# Reading an antibody interface with a halobacterial UPF0146 protein

The starting design was an antibody Fv modelled against UPF0146 protein SAMN04488065_1324, from Halobacteria. All structures and binding outcomes here were predicted computationally, and none was measured in an experiment.

Target sequence: MTAPRTDLADRLAAYDRLLEVGVGHRPEVAAALADAGATVTAIDVVDATVPDGVEFVRDDVVARRDAIEGGASPPEHYRVDAVYGLNLPAELQRPVLDVARAVGADFLFTTLGFEEPVVPVERESVGRETLYVARSR

Starting design: VH: QVQLVQSGAEVKKPGASVKVSCKAFGPISWYDAIHWVRQAPGQGLEWVGWISAGAGKTNYAQKFQGRVTMTRDTSISTAYMELSRLRSDDTAVYYCARVSYYNGGMDIWGQGTMVTVSS VL: DIQMTQSPSSVSASVGDRVTIACRASESVDAYYNWYQQRPGKAPQLLIYAADDLHSGVPSRFSGSGSGTDFTLTINSLQPEDFATYYCQQQYNGLLTFGGGTKLEIK

Co-folded model of the target and the binder:
């Protein structure tokens, strides 16, 4: 059986354009998406090494959410079908959801398990993990 | 490399409170969590709760709701656990442990703080 | 709360033996569980996270398997330094619980 990242990549490959928030700990999912033909941009507040085929932009998603709420236009790399976070800290759930809704994207995330979601979500079992989904509609 | 150093052993009477500190040395992420786990003599591990290192969000095991308070002081990289209305069955070694938001396990542990509750 | 039942509570084995330790959760925890090793007089140490990922520096003779409700830790070719107590721990959906522990004694 392949690692859990393969099941997540298969599920996320339903989207053509994706933004990953907090890329530094599981780059293999973005790599698999890019290999499958998806457009993937990864963001983080610190510089990170990303796989070939994945674009990295240093960005603070909380500051970005605040700017968009203040009337700024989202940058091009935020114009995606889905925003996702792997092992996303609970503090980022609401800001990322707000950004995803502002751009009409689905928001999908996993946690480390010990934190409950703090935003309204549906739960999906994907391989051996729980994927939380907040749809744009 | 992260290292966690806890305050020294405490002896308390029933009904008192104890506050244990856990100071982090080295880089700790704003999004890391500090968990508290206790172990009574000769017994297994029991989770008490956690606090996020940066934001200070807390979550406590149901058994300890109403008796435990977890705080932190980011200026000195220190987390605290205070347990009130102590009973003799609170006698245990209390550990703090870091969970990196990257791997999800308790990968760095403090040395433990013995809390003895006796009349 | 999710209960974790760990078995056996203790086992004696010889160097070179294969040892299997089991945990059962009262409801599915997917792969949100870890294994810890605790040597006498020491703090616990992370052994395996996310069901089957070995923590840095852990020998390959350790492996984890299972998902959902039934999990195992296997030690192949037991070594003298493996004398310790082992704990499973789940962290599904905001709750953390440990199994009761398995004390491994080397004959």

Binder residues carry H: for the heavy chain or L: for the light chain, and target residues have no prefix. Numbering is sequential along each chain rather than following an antibody scheme.

The Fv sat around a target loop containing L112, G113 and F114. H:A33, H:H35, H:W50, H:V99 and L:L96 surrounded F114, while L:Q91, L:N93 and L:G94 hydrogen-bonded to the loop's backbone. On the heavy-chain side, H:Y31 lay against P89, E91 and L92. On the light-chain side, L:Y32 covered L112, G113 and E129, and L:D52 formed a salt bridge with R128.

Each variant was built from the best design so far, called the reference, and compared with it.

## H:Y101→R + H:N103→D

This pair of CDR-H3 mutations was predicted to be helpful, and the variant became the reference. H:Y101 had simply rested on P89. Arginine kept that contact, reached L112, hydrogen-bonded to the backbones of N87 and L88, and formed a salt bridge with E115. H:N103 had only grazed L112, whereas aspartate hydrogen-bonded to H25. The added polar contacts plausibly explained the gain, although neither mutation was tested alone.

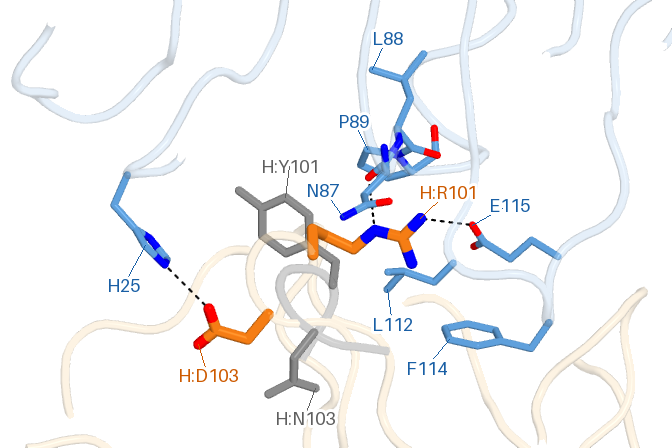
H:Y101→R + H:N103→D, with old side chains in gray, new ones in orange, and target residues including H25, N87, P89 and E115 in blue. The close-ups each come from a single predicted structure, whose polar contacts are dashed; a bond that most other predictions lack is treated as absent in the text.

## H:S100→G + L:Y32→I

These mutations were predicted to be very harmful and were dropped. The variant could not be placed reliably on the target. Isoleucine lacks the ring that L:Y32 spread over the target and the hydroxyl that bonded to the T130 backbone. H:S100 made little contact, but glycine there may have loosened CDR-H3.

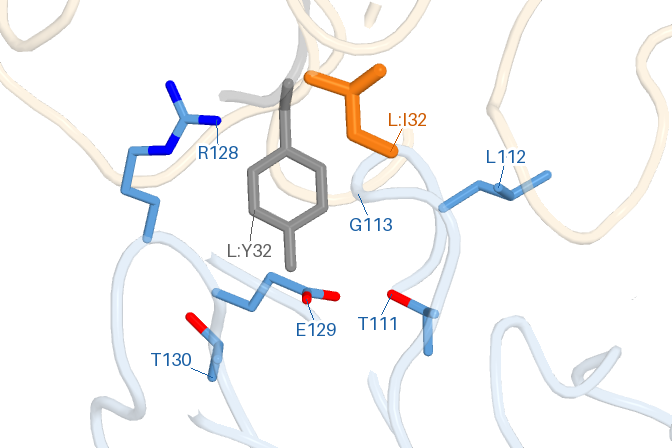
L:Y32→I, laid onto the reference pose near L112, G113, E129 and T130.

## L:L95→S

On its own, this CDR-L3 mutation was predicted to be helpful, so it was carried forward. Leucine had no consistent target contact, and serine only brushed G113 and F114. The contacts did not explain the improvement.

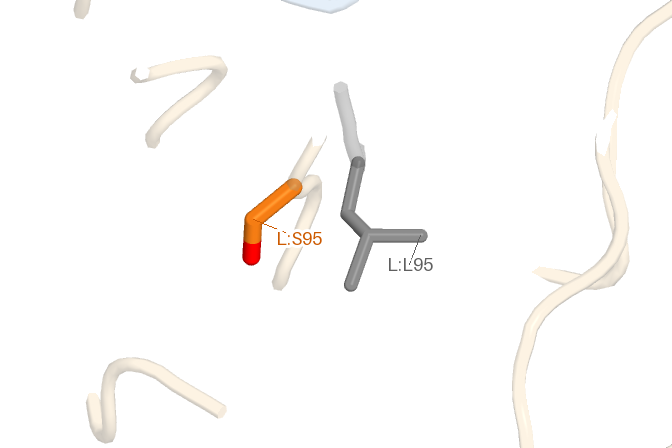
L:L95→S, with no target residue close enough to draw.

## L:Y92→F

Removing this hydroxyl was predicted to be harmless but brought no gain, and the reference kept tyrosine. The hydrogen bond to R123 disappeared, leaving only glancing contacts. Elsewhere, L:D30 gained a hydrogen bond to T130 and L:D53 gained one to T2. The R123 bond was apparently either dispensable or compensated for.

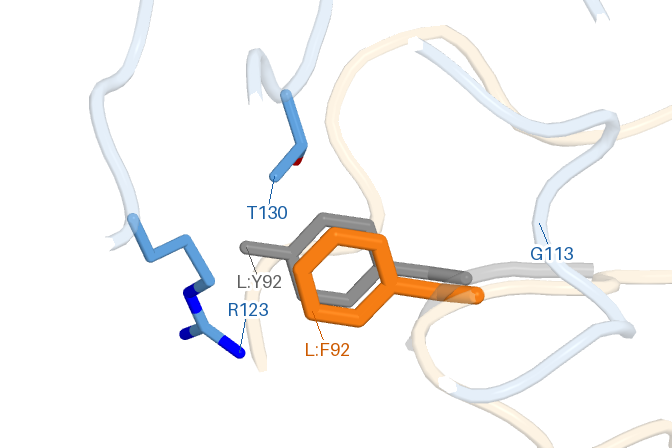
L:Y92→F beside G113, R123 and T130.

## H:Y102→F + L:D53→S + L:L96→F

The combination was predicted to be severely harmful and was not kept. The Fv adopted a different pose. H:Y102 had lain against H25 and R26, but H:F102 bonded through its backbone to S73. L:L96 had been at the edge of F114, whereas L:F96 met G70. Neither residue at L:53 held a steady contact. With the whole pose changed, no single mutation could be blamed.

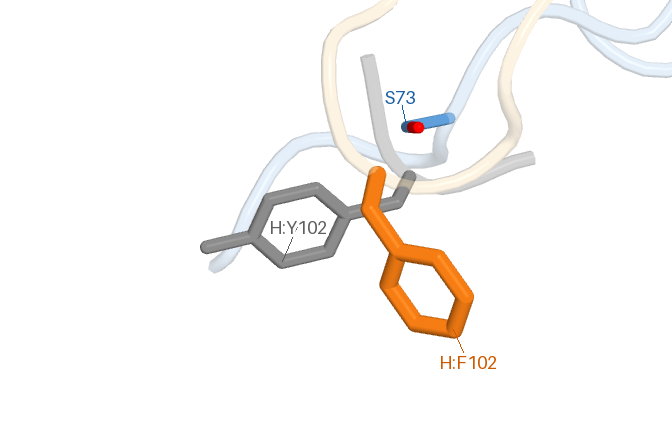
H:Y102→F near S73, with the old binder laid onto the new pose.

## H:G104→V + L:D52→Y

Predicted to be very harmful, this pair left the reference unchanged. Tyrosine still packed against R128 and hydrogen-bonded to it, but the charge pairing of L:D52 was gone. Valine pressed on L112, which glycine had hardly touched, while H:R101 lost its contacts with L112 and the N87 backbone and gained a salt bridge with D44. The lost light-chain charge, crowding in CDR-H3, or both could have been responsible.

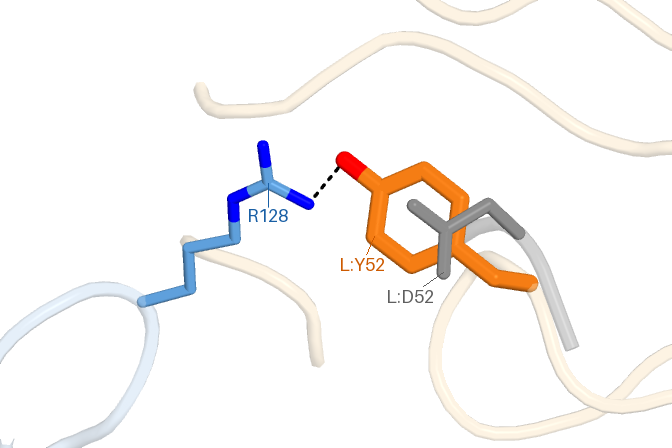
L:D52→Y next to R128.

## H:G104→L + L:G94→H

Replacing both glycines was predicted to be strongly harmful, and the variant was discarded. No dependable pose emerged. In the reference, H:G104 sat just beside L112, and L:G94 made a backbone-to-backbone hydrogen bond with G113. Such close approaches may have left little room for large side chains.

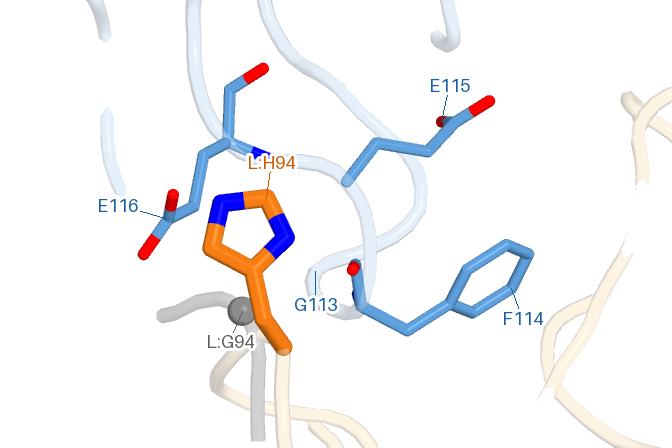
L:G94→H, laid onto the reference pose beside G113, F114, E115 and E116.

## L:A31→S

This small CDR-L1 mutation was predicted to be harmless, with no clear advantage, so alanine stayed. Serine preserved the packing and backbone pairing with R128 and added another hydrogen bond to its backbone. That bond may only have repaid the cost of taking the hydroxyl out of water.

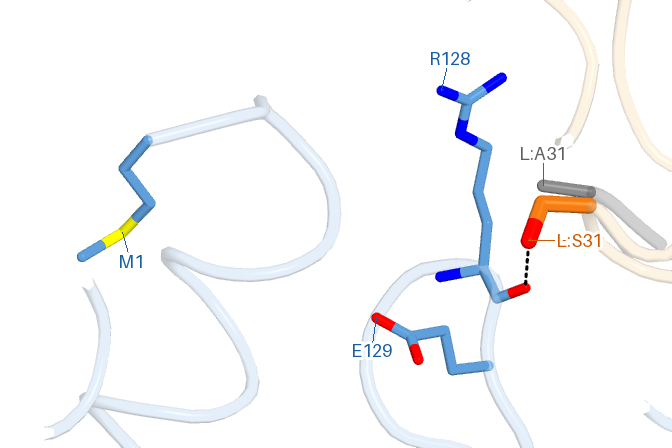
L:A31→S with M1, R128 and E129.

## H:Y31→G + H:W50→Y + L:A50→V

Together, these mutations were predicted to be very harmful, and none was retained. Glycine gave up nearly all the packing of H:Y31 against P89, E91 and L92. H:Y50 still met F114 and E115, with a smaller ring than tryptophan, and L:V50 lost alanine's faint contact with R128. CDR-H3 also traded contacts, with H:R101 letting go of N87 and L112. Losing the H:Y31 ring was a likely contributor, though its effect was not isolated.

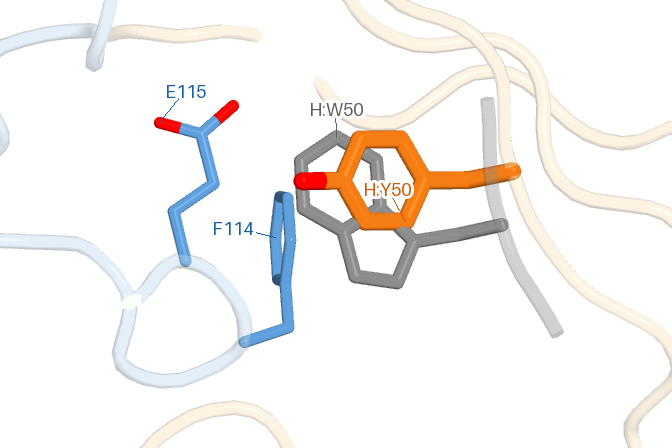
H:W50→Y against F114 and E115.

## H:S100→N + H:Y102→D + L:Y92→H

This set was predicted to be helpful and became the new reference. H:D102 exchanged tyrosine's packing on H25 and R26 for a salt bridge with R26. H:N100, like serine before it, only skimmed L112. L:H92 lost the hydrogen bond to R123, while L:D53 picked one up with the T2 backbone. Pairing an acid with R26 was a plausible benefit, but the credit belonged to the set.

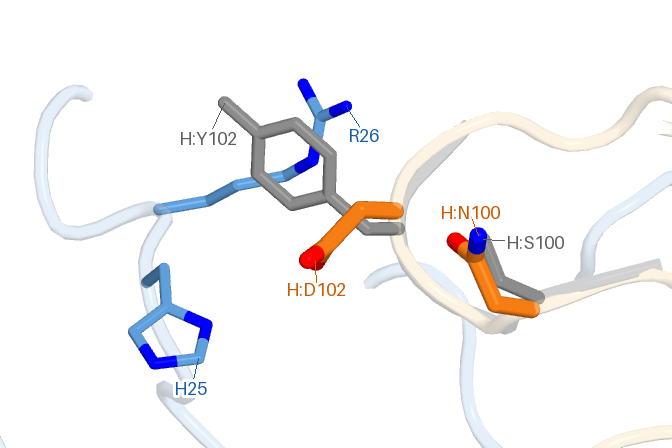
H:Y102→D + H:S100→N, shown with H25 and R26.

## H:W30→I + H:A55→I + H:R101→Y

These mutations were predicted to be highly harmful and were set aside. Tyrosine at H:101 moved toward G22, G24 and D44, giving up arginine's salt bridge with E115 and its packing on P89 and L112. H:I30 met V45, whereas tryptophan had grazed E91, and H:I55 stayed on E91 as alanine had. H:Y31 also lost E91 and H:A33 lost F114, suggesting that the disturbance reached the central contacts.

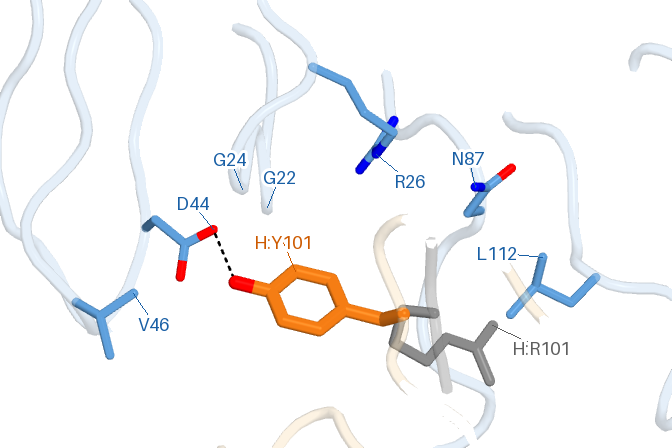
H:R101→Y among G22, G24, D44 and N87.

## H:N100→V + H:R101→Y

Changing these neighbors was predicted to be very harmful, so the reference stood. The pose was too uncertain for contacts to be read. Losing arginine's polar bonds was a reasonable suspect, since the previous variant shared that mutation. However, the starting design had docked with tyrosine at H:101, so the branched valine may also have mattered.

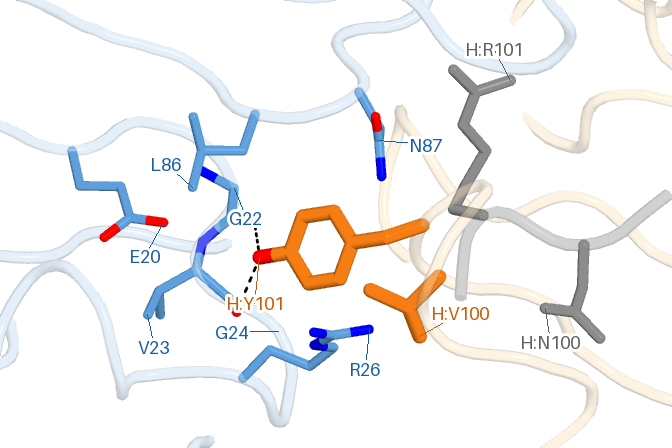
H:R101→Y + H:N100→V, shown with G22, G24, R26 and N87.

## H:S52→K + H:D102→Y + L:H92→Y

Adding a lysine while restoring two tyrosines was predicted to be helpful, and this variant took over as the reference. H:S52 had scarcely reached E91, but the longer, positive lysine formed salt bridges with both E91 and E115.

H:Y102 packed against G24, H25 and D44 and hydrogen-bonded to D44. Its predecessor's salt bridge with R26 passed to H:D103, and L:Y92 regained its bond to R123. These gains seemed to outweigh the losses, which included H:A55 against E91 and H:K57 against A90.

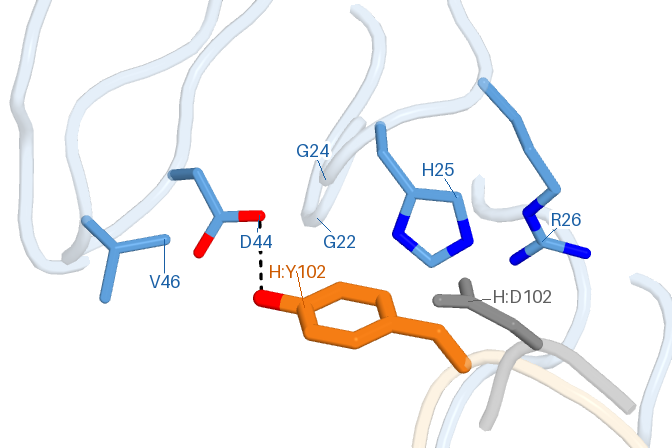
H:D102→Y beside G24, H25, R26 and D44.

## H:Y31→K + H:K52→Y + H:R101→L

This trio was predicted to be severely harmful and was rejected. H:K31 kept only P89 from the patch that tyrosine had covered. H:Y52 packed on P89 and E91 and hydrogen-bonded to E115, but could not replace lysine's salt bridges. H:L101 kept arginine's contact with P89 and added L112 and N87. The extra packing apparently did not make up for reduced coverage at H:31 and the lost charge pairing.

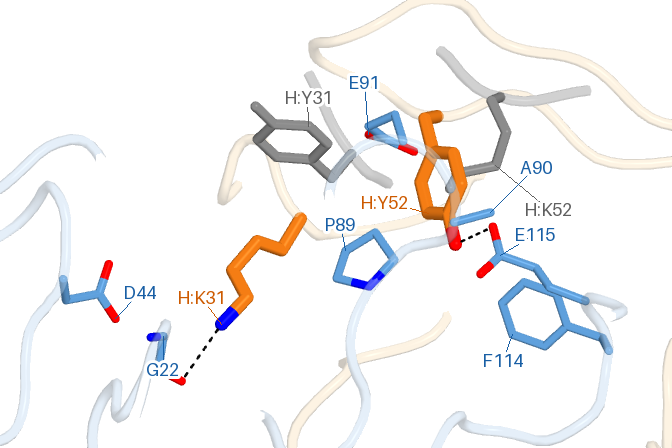
H:K52→Y + H:Y31→K near P89, E91, F114 and E115.

## H:Y31→R + H:D103→E + L:Y32→K

The prediction for these mutations was strongly harmful, and the reference held. H:R31 touched the same residues as tyrosine. L:K32 kept L112, bonded to the T111 backbone and paired with E129, but lost G113 and the T130 backbone. The longer H:E103 lost aspartate's bonds to both H25 and R26. That loss may have been costly, and flexible charged chains may have been poor substitutes for the two rings.

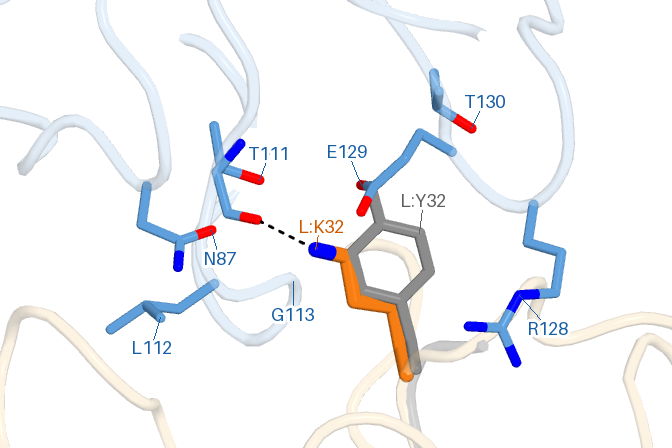
L:Y32→K with T111, L112, G113, E129 and T130.

## The best design

The best design was the variant made by H:S52→K + H:D102→Y + L:H92→Y. Its net difference from the start was H:S52→K + H:S100→N + H:Y101→R + H:N103→D + L:L95→S. It was predicted to bind far better than the start, with a confidently modelled interface.

Final sequence: VH: QVQLVQSGAEVKKPGASVKVSCKAFGPISWYDAIHWVRQAPGQGLEWVGWIKAGAGKTNYAQKFQGRVTMTRDTSISTAYMELSRLRSDDTAVYYCARVNRYDGGMDIWGQGTMVTVSS VL: DIQMTQSPSSVSASVGDRVTIACRASESVDAYYNWYQQRPGKAPQLLIYAADDLHSGVPSRFSGSGSGTDFTLTINSLQPEDFATYYCQQQYNGSLTFGGGTKLEIK

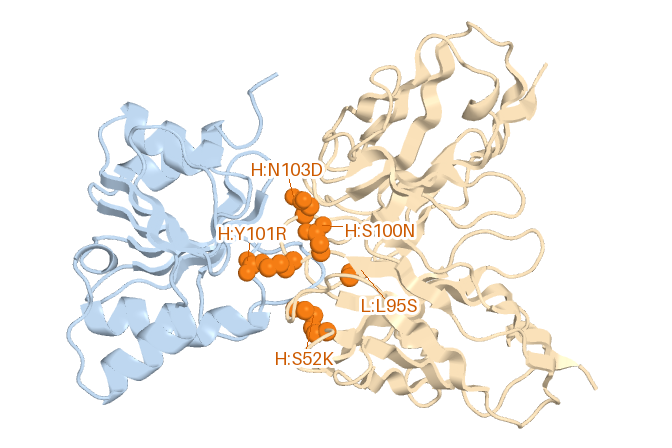
The final complex, with the target in pale blue, the binder in pale orange, and side chains that differ from the start as orange spheres.

## What this target wants from a binder

The predictions favored a close fit around the L112–F114 loop. H:A33, H:H35, H:W50 and H:V99 enclosed F114, while L:Q91, L:N93 and L:G94 held the loop's backbone. Tyrosines at H:31 and L:32 covered the surfaces on either side.

Around that core, they favored complementary charges: lysine at H:52 for E91 and E115, aspartate at H:103 for H25 and R26, and aspartate at L:52 for R128. Arginine at H:101 appeared in every improved variant, although it only packed on P89 in the best one. Serine was preferred to leucine at L:95. There was more freedom at L:31 and L:92, and both tyrosine and aspartate at H:102 featured in improvements.

The predictions argued against removing the flanking tyrosines or H:R101, breaking those charge pairs, and enlarging the glycines at H:104 and L:94. Each of these warnings came from combined mutations, so the cost of any one remained uncertain.